The target is a globin domain-containing protein from a Myxococcales bacterium.

Target sequence: MCRPALLLRDTLEVALLDPTFGSAFFERLFTAHPHLRARFVQNSSGAQQKMFAQKLCAVVDGIEDPDVLVREAQAIARTHRGYGATLEMYTWVGDALVETLRVLAADAWSDEAEVAWRAAYDALVRAISEASAA

Starting minibinder: SIKRFAKLVEAMSEGVEKLPSSSELTVIILKRAINLLYRILDELKERAAKNPEEVEEAEELGKRIRKIIKKLKRQVKEVEERMAQ

Structure prediction before any mutation:
Amino acid sequence: MCRPALLLRDTLEVALLDPTFGSAFFERLFTAHPHLRARFVQNSSGAQQKMFAQKLCAVVDGIEDPDVLVREAQAIARTHRGYGATLEMYTWVGDALVETLRVLAADAWSDEAEVAWRAAYDALVRAISEASAA
Amino acid sequence: SIKRFAKLVEAMSEGVEKLPSSSELTVIILKRAINLLYRILDELKERAAKNPEEVEEAEELGKRIRKIIKKLKRQVKEVEERMAQ
């Protein structure tokens, strides 16, 4: 496992130990972009927060396998067709996600971890865009 | 370095205390934490083989990690039993 993938794994594992991970993410997203609350009301429930955490685990666990990344991106693209998701929305989600991880990973976080997360998230968004165009 | 592993293990040990005692998500998170701790043990073994001067420190951290794993395995079992009720 390469160093960027290890940084993703380590920081996600620490951040997920905080039971507020899902609610903190959605609150950051909605505080920065209040108009998104109406789009995500049912997705911010406890069950949806659990599914969000599980999806993050699946992406990080398979980050070094291109077939896994493509499969996860295809599933996201199918789900988001119903929401009318845009590239701008993915940027907002990425910002809220990275900030939530930074705060909750605490001493396990570093500038190198932030670079790794930004690169991984950008790769996922590209894969989602490609899946949407197909 | 072994200091990075020690910091990660401490963060994990402290974080586990925040988890709720009867959630399906808690089981998932604990099992993932156990898997990470086993991988850290493997990484410590590899590092000690390459750096003989760190063997004692690696062995002491390994003992701490094994105690944490035992505690987390008990915690998983307790949560799973509550979820089965």
């Amino acid at each position: 496992m390469c160093r960027p993938a290890l940084l993703l794994r380590d920081t996600l594992e620490v951040a997920l130990l905080d039971p507020t991970f899902g609610s903190a993410f959605f609150e950051r997203l909605f505080t920065a972009h209040p108009h998104l609350r109406a789009r995500f009301v049912q997705n911010s429930s406890g069950a949806q927060q659990k599914m969000f955490a599980q999806k993050l685990c699946a992406v990080v666990d398979g980050i070094e396998d291109p077939d896994v990344l493509v499969r996860e991106a295809q599933a996201i693209a199918r789900t988001h067709r119903g929401y009318g998701a845009t590239l701008e929305m993915y940027t907002w989600v990425g910002d809220a996600l990275v900030e939530t991880l930074r705060v909750l990973a605490a001493d396990a976080w570093s500038d190198e971890a932030e670079v790794a997360w930004r690169a991984a998230y950008d790769a996922l968004v590209r894969a989602i865009s490609e899946a949407s165009a197909a | 370095s072994i200091k990075r592993f020690a910091k990660l293990v401490e963060a994990m040990s402290e974080g586990v205390e925040k988890l709720p005692s009867s959630s399906e998500l808690t089981v998932i998170i604990l099992k993932r934490a156990i898997n990470l701790l086993y991988r850290i043990l493997d990484e410590l073994k590899e590092r000690a083989a390459k750096n003989p001067e760190e063997v004692e420190e690696a062995e002491e951290l390994g003992k701490r990690i094994r105690k944490i794993i035992k505690k987390l395995k008990r915690q998983v079992k307790e949560v799973e039993e509550r979820m089965a009720q």

Every statement about binding rests on a predicted interface, with structures and outcomes alike computed rather than measured.

## Mutant 1: R32K

R32K, in binder helix 2, is predicted to be damaging. The arginine lies against target E13 and C57 and forms salt bridges with target E13 and D61, whereas the lysine mutant cannot be placed reliably on the target. Lysine keeps the charge, so the longer reach and branched head of arginine probably matter for spanning both carboxylates.

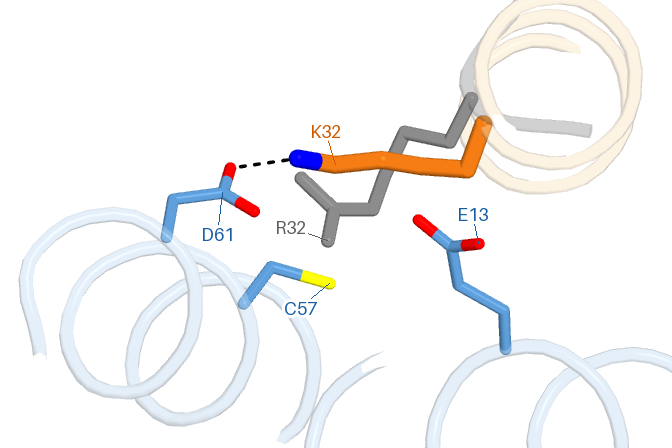
Binder R32K beside target E13, C57 and D61, with the old side chain gray, the new one orange and target residues blue. Only one of the repeated predictions is pictured each time, with dashes for its possible hydrogen bonds; the text follows the consensus of the predictions, so the two can differ.

## Mutant 2: R32Y

With R32Y, predicted affinity decreases, and the starting design remains the incumbent. Again no dependable binding arrangement emerges. Tyrosine offers bulk but no positive charge, which suggests that size alone cannot replace the pairing with target E13 and D61.

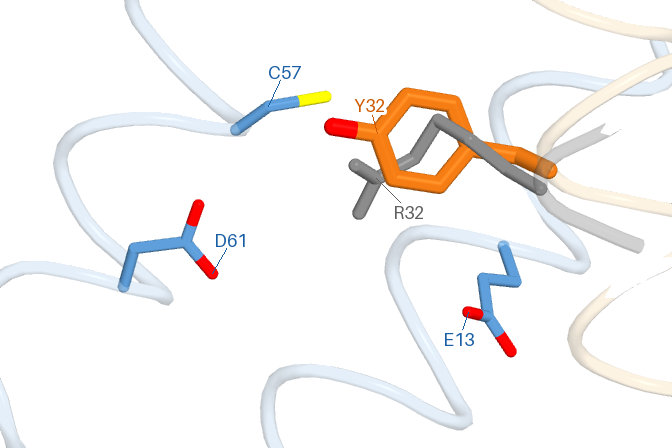
Binder R32Y beside target E13, C57 and D61.

## Mutant 3: E14K

E14K, in binder helix 1, improves the modelled interface and is carried forward. The glutamate has no consistent partner, while the lysine forms a salt bridge with D107 in a target loop. Reversing the charge plausibly suits this acidic neighbourhood. Elsewhere, binder R39 gains a salt bridge with target E13, binder E24 loses its bridge to target K50, and binder R32 no longer packs against target E13 and C57.

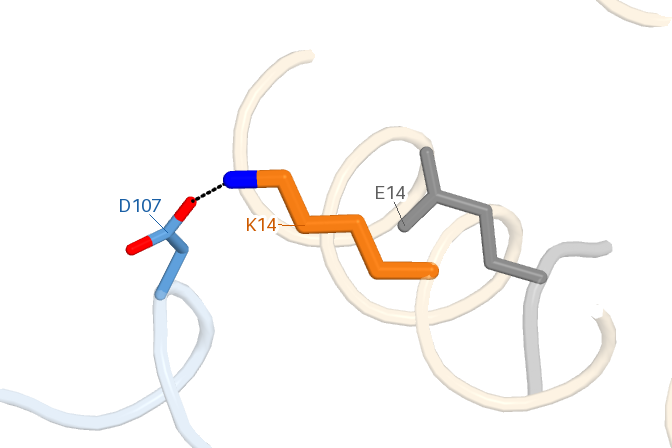
Binder E14K near target D107.

## Mutant 4: G15A

Adding G15A increases predicted affinity greatly, and this mutant becomes the incumbent. Glycine in helix 1 only grazes target L17; alanine rests against it, and A33 in binder helix 2 now meets the same leucine. The added methyl group probably fills a hydrophobic gap, and alanine's stronger helical preference may also steady helix 1.

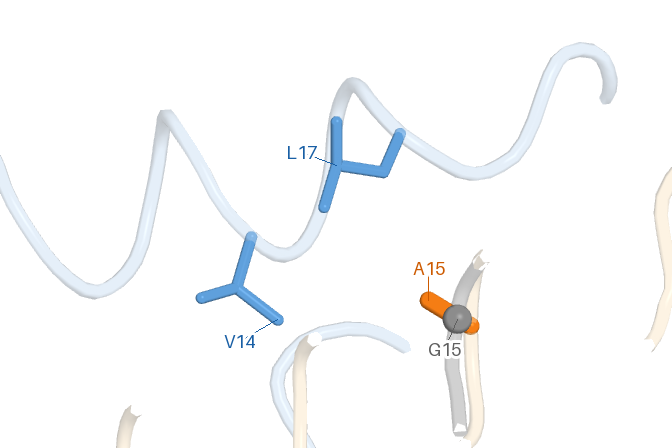
Binder G15A with target V14 and L17.

## Mutant 5: K18Y

K18Y is predicted to be severely damaging. The incumbent's lysine, in helix 1, forms a salt bridge with target D18, and the mutant has no trustworthy placement on the target. Either the lost charge or the bulky ring could be responsible.

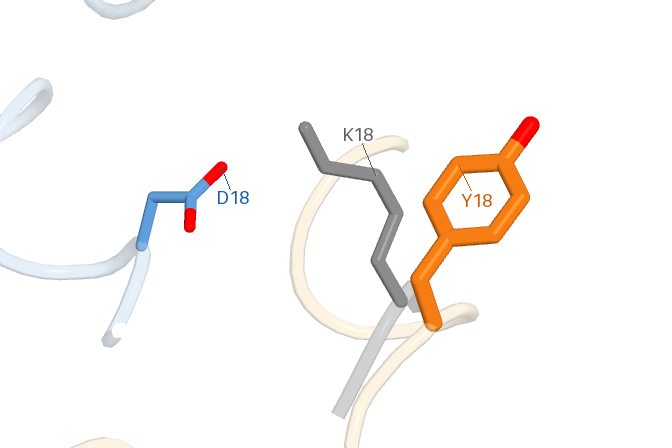
Binder K18Y, laid onto the incumbent's pose, beside target D18.

## Mutant 6: E56A

E56A leaves predicted affinity essentially unchanged and is not retained. The position lies in binder helix 3, where neither glutamate nor alanine makes a lasting contact with the target, consistent with a site outside the interface.

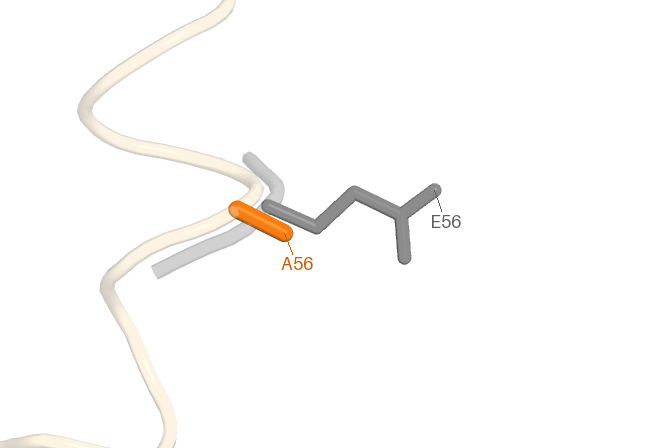
Binder E56A, with no target residue close enough to be drawn.

## Mutant 7: A11S

With A11S, the modelled interface deteriorates. The alanine, in helix 1, sits against target D107 and A108, and serine instead hydrogen-bonds to the backbone of target A105, D107 and A108. A hydroxyl must give up water to enter an interface, and the new bonds may not repay that cost. Serine is also less favorable in a helix.

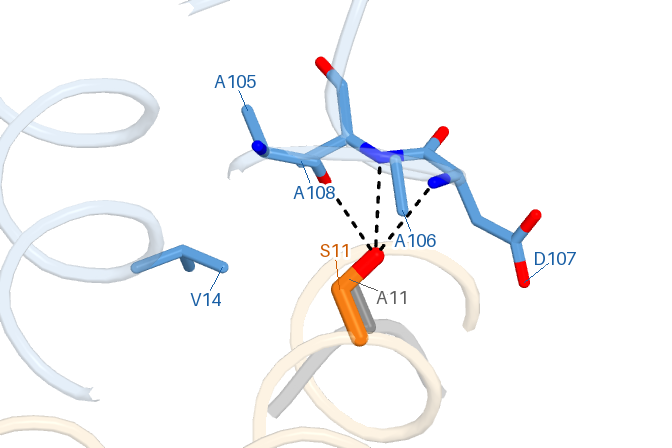
Binder A11S among target V14, A105, A106, D107 and A108.

## Mutant 8: K14Y

K14Y is predicted to be tolerated, without any gain, so the incumbent keeps lysine. Tyrosine gives up the salt bridge with target D107 and finds no stable contact in its place. The earlier benefit of E14K may therefore owe more to removing a negative charge near target D107 than to the bridge itself.

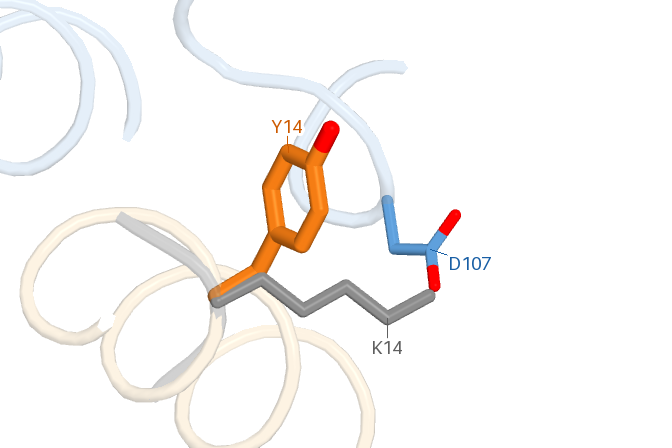
Binder K14Y near target D107.

## Mutant 9: R39Y

R39Y, in helix 2, decreases predicted affinity sharply. The arginine lies against target R9 despite their like charges, and forms salt bridges with target D10 and E13. Tyrosine keeps the packing and adds a hydrogen bond to target R9, but loses those bridges. Binder E43 also loses its bridge to target R9, while binder L8 gains contact with target V14. The lost charge pairs appear to outweigh the additions.

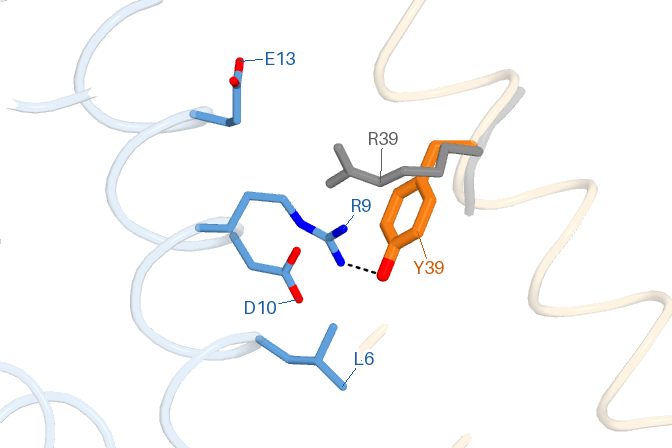
Binder R39Y with target L6, R9, D10 and E13.

## Mutant 10: A33S

Under A33S, the modelled interface deteriorates markedly. Alanine in helix 2 packs against target L17, which serine scarcely reaches. Although the change in size is small, a polar hydroxyl is probably a poor neighbour for this hydrophobic side chain.

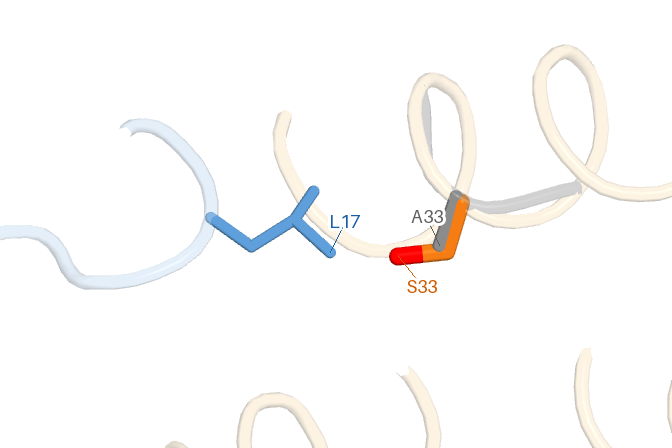
Binder A33S beside target L17.

## Mutant 11: R39W

R39W is predicted to be highly damaging. The incumbent's arginine pairs with target D10 and E13, while the tryptophan mutant's placement is too uncertain for contacts to be assigned. As with tyrosine, a neutral aromatic ring seems ill suited to this charged patch.

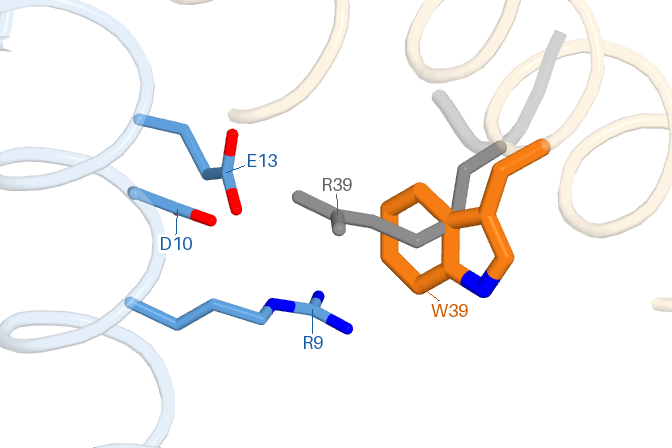
Binder R39W with target R9, D10 and E13.

## Mutant 12: R39Q

With R39Q, predicted affinity decreases, though less steeply than with the aromatic residues. Glutamine loses the salt bridges to target D10 and E13 and only brushes target R9. Binder R32 picks up a bridge to target E13, and binder E10 is no longer close to the like-charged target D107. Since even a flexible polar residue falls short, positive charge is the likely requirement at position 39.

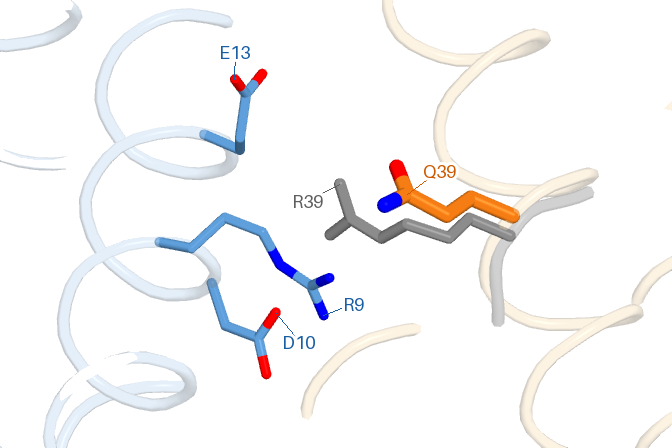
Binder R39Q with target R9, D10 and E13.

## Mutant 13: L8M

L8M, in helix 1, is predicted to be tolerated, and the incumbent stands. Both side chains lie against target D10, suggesting that either nonpolar chain serves here. Binder A11 loses its contact with target A108 at no evident cost.

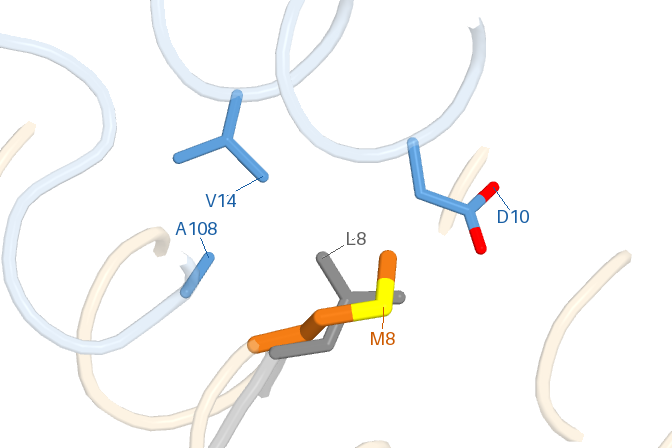
Binder L8M with target D10, V14 and A108.

## Mutant 14: A15P

A15P causes the modelled interface to deteriorate. Proline still meets target L17, but the surrounding contacts rearrange. Binder K14 loses its salt bridge to target D107, binder E10 leaves the vicinity of that aspartate, and binder L19 parts from target P19. Binder A11, L25 and I29 gain contacts with target V14, K50 and L16, respectively. Proline cannot donate a backbone hydrogen bond, so distortion of helix 1 is a plausible cause.

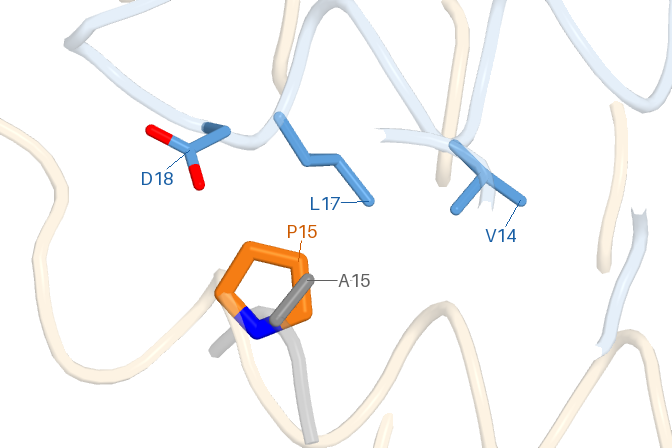
Binder A15P with target V14, L17 and D18.

## Mutant 15: M12F

M12F is predicted to be advantageous and joins E14K+G15A in the incumbent. Methionine in helix 1 contacts only target L17, whereas phenylalanine extends across target E13, V14 and L17. The broad ring probably covers this stretch of target helix more fully. Binder A11 gains contact with target V14 and binder L25 with target L17, while binder I29 moves from target L17 and P19 to L16. Binder R39 stops packing against target R9.

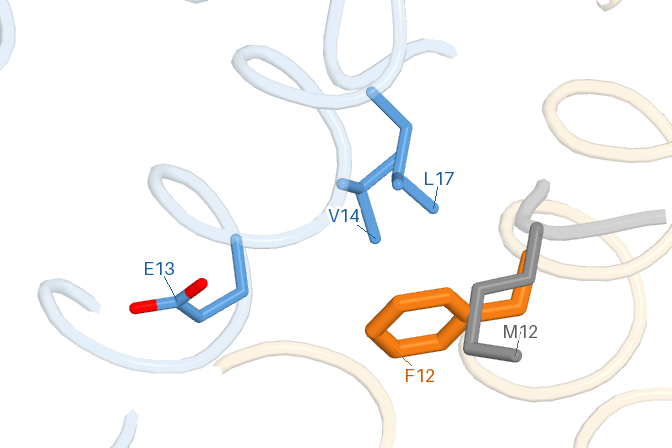
Binder M12F with target E13, V14 and L17.

## Mutant 16: F12I

After F12I, predicted affinity stays about level, and phenylalanine is kept. Isoleucine reaches only target L17, and the binder shifts its position. Binder K18 forms a salt bridge with target D18, and binder I29 returns from target L16 to L17 and P19. Packing is lost between binder L25 and target L17, and between binder R32 and target E13. The rearrangement may compensate for the smaller side chain, so the ring's wider coverage does not appear essential.

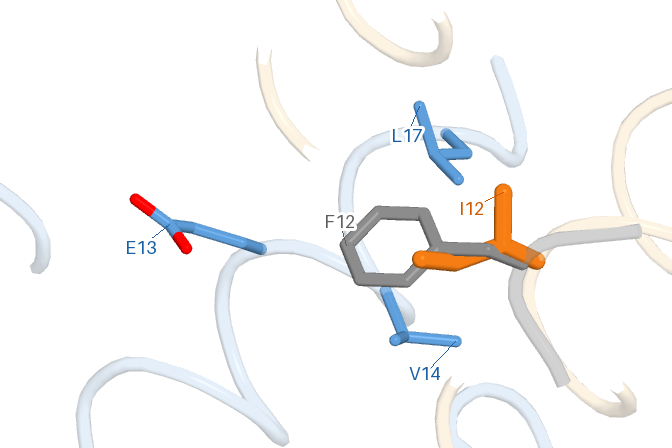
Binder F12I with target E13, V14 and L17.

## Mutant 17: A33L

A33L brings a large decrease in predicted affinity. Alanine fits against target L17, but with leucine no convincing complex is obtained. The larger side chain probably crowds the interface or the binder's own helices. Together with A33S, this points to a site that needs a residue both small and nonpolar.

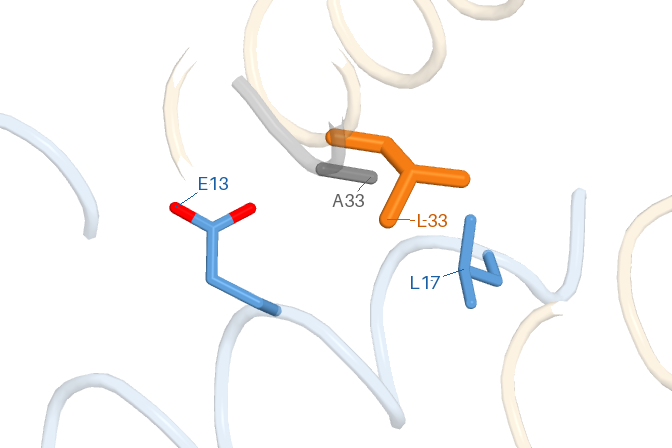
Binder A33L with target E13 and L17.

## Mutant 18: K7N

K7N, in helix 1, leaves the modelled interface about as favorable as before and is not adopted. Lysine and asparagine both make only glancing contact with target D107 and A108, so the charge here seems to contribute little.

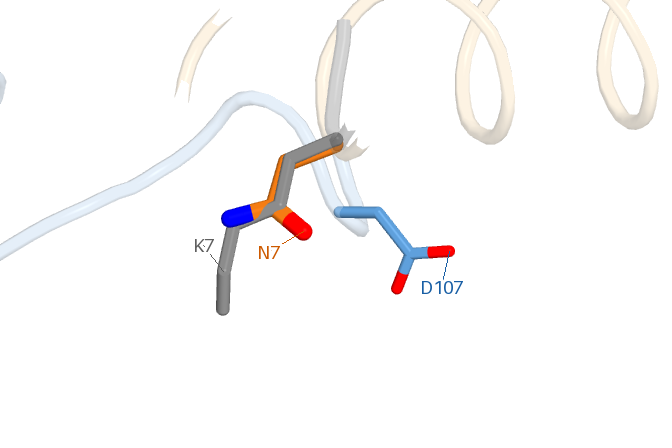
Binder K7N near target D107.

## The final design and what the predictions favor

The best design overall is E14K+G15A+M12F. Its interface is predicted with confidence and is far more favorable than that of the starting design.

Final sequence: SIKRFAKLVEAFSKAVEKLPSSSELTVIILKRAINLLYRILDELKERAAKNPEEVEEAEELGKRIRKIIKKLKRQVKEVEERMAQ

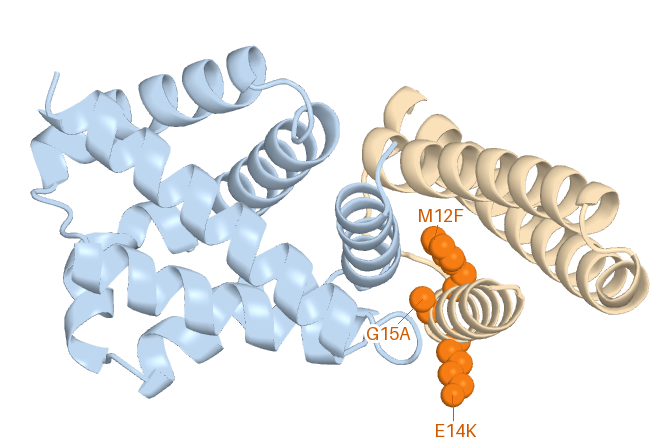
The final complex, with the target pale blue, the binder pale orange and the side chains of E14K+G15A+M12F as orange spheres.

The predictions favor close nonpolar packing around target V14, L16 and L17. Alanine is the preferred residue among those tried at binder positions 11, 15 and 33. Position 12 takes a larger hydrophobic side chain, with phenylalanine ahead of methionine and isoleucine about level with phenylalanine. Binder L25 and I29 complete this patch in the model, although neither is tested by mutation.

Around that patch, the predictions favor positive charge facing the target's acidic residues: arginine at binder position 32 for target E13 and D61, arginine at 39 near target D10 and E13, and lysine over tyrosine at 18 near target D18. The salt bridges of binder K18 and R39 come and go between models and are absent from the final one, so the reason for these two preferences is less certain. At binder position 14, near target D107, avoiding glutamate seems to matter more than forming a salt bridge.

The predictions disfavor serine at binder positions 11 and 33, leucine at 33, glycine or proline at 15, and every tested replacement of R32 or R39, including the conservative R32K. Binder positions 7, 8 and 56 each accept the one substitution tried, with no predicted gain.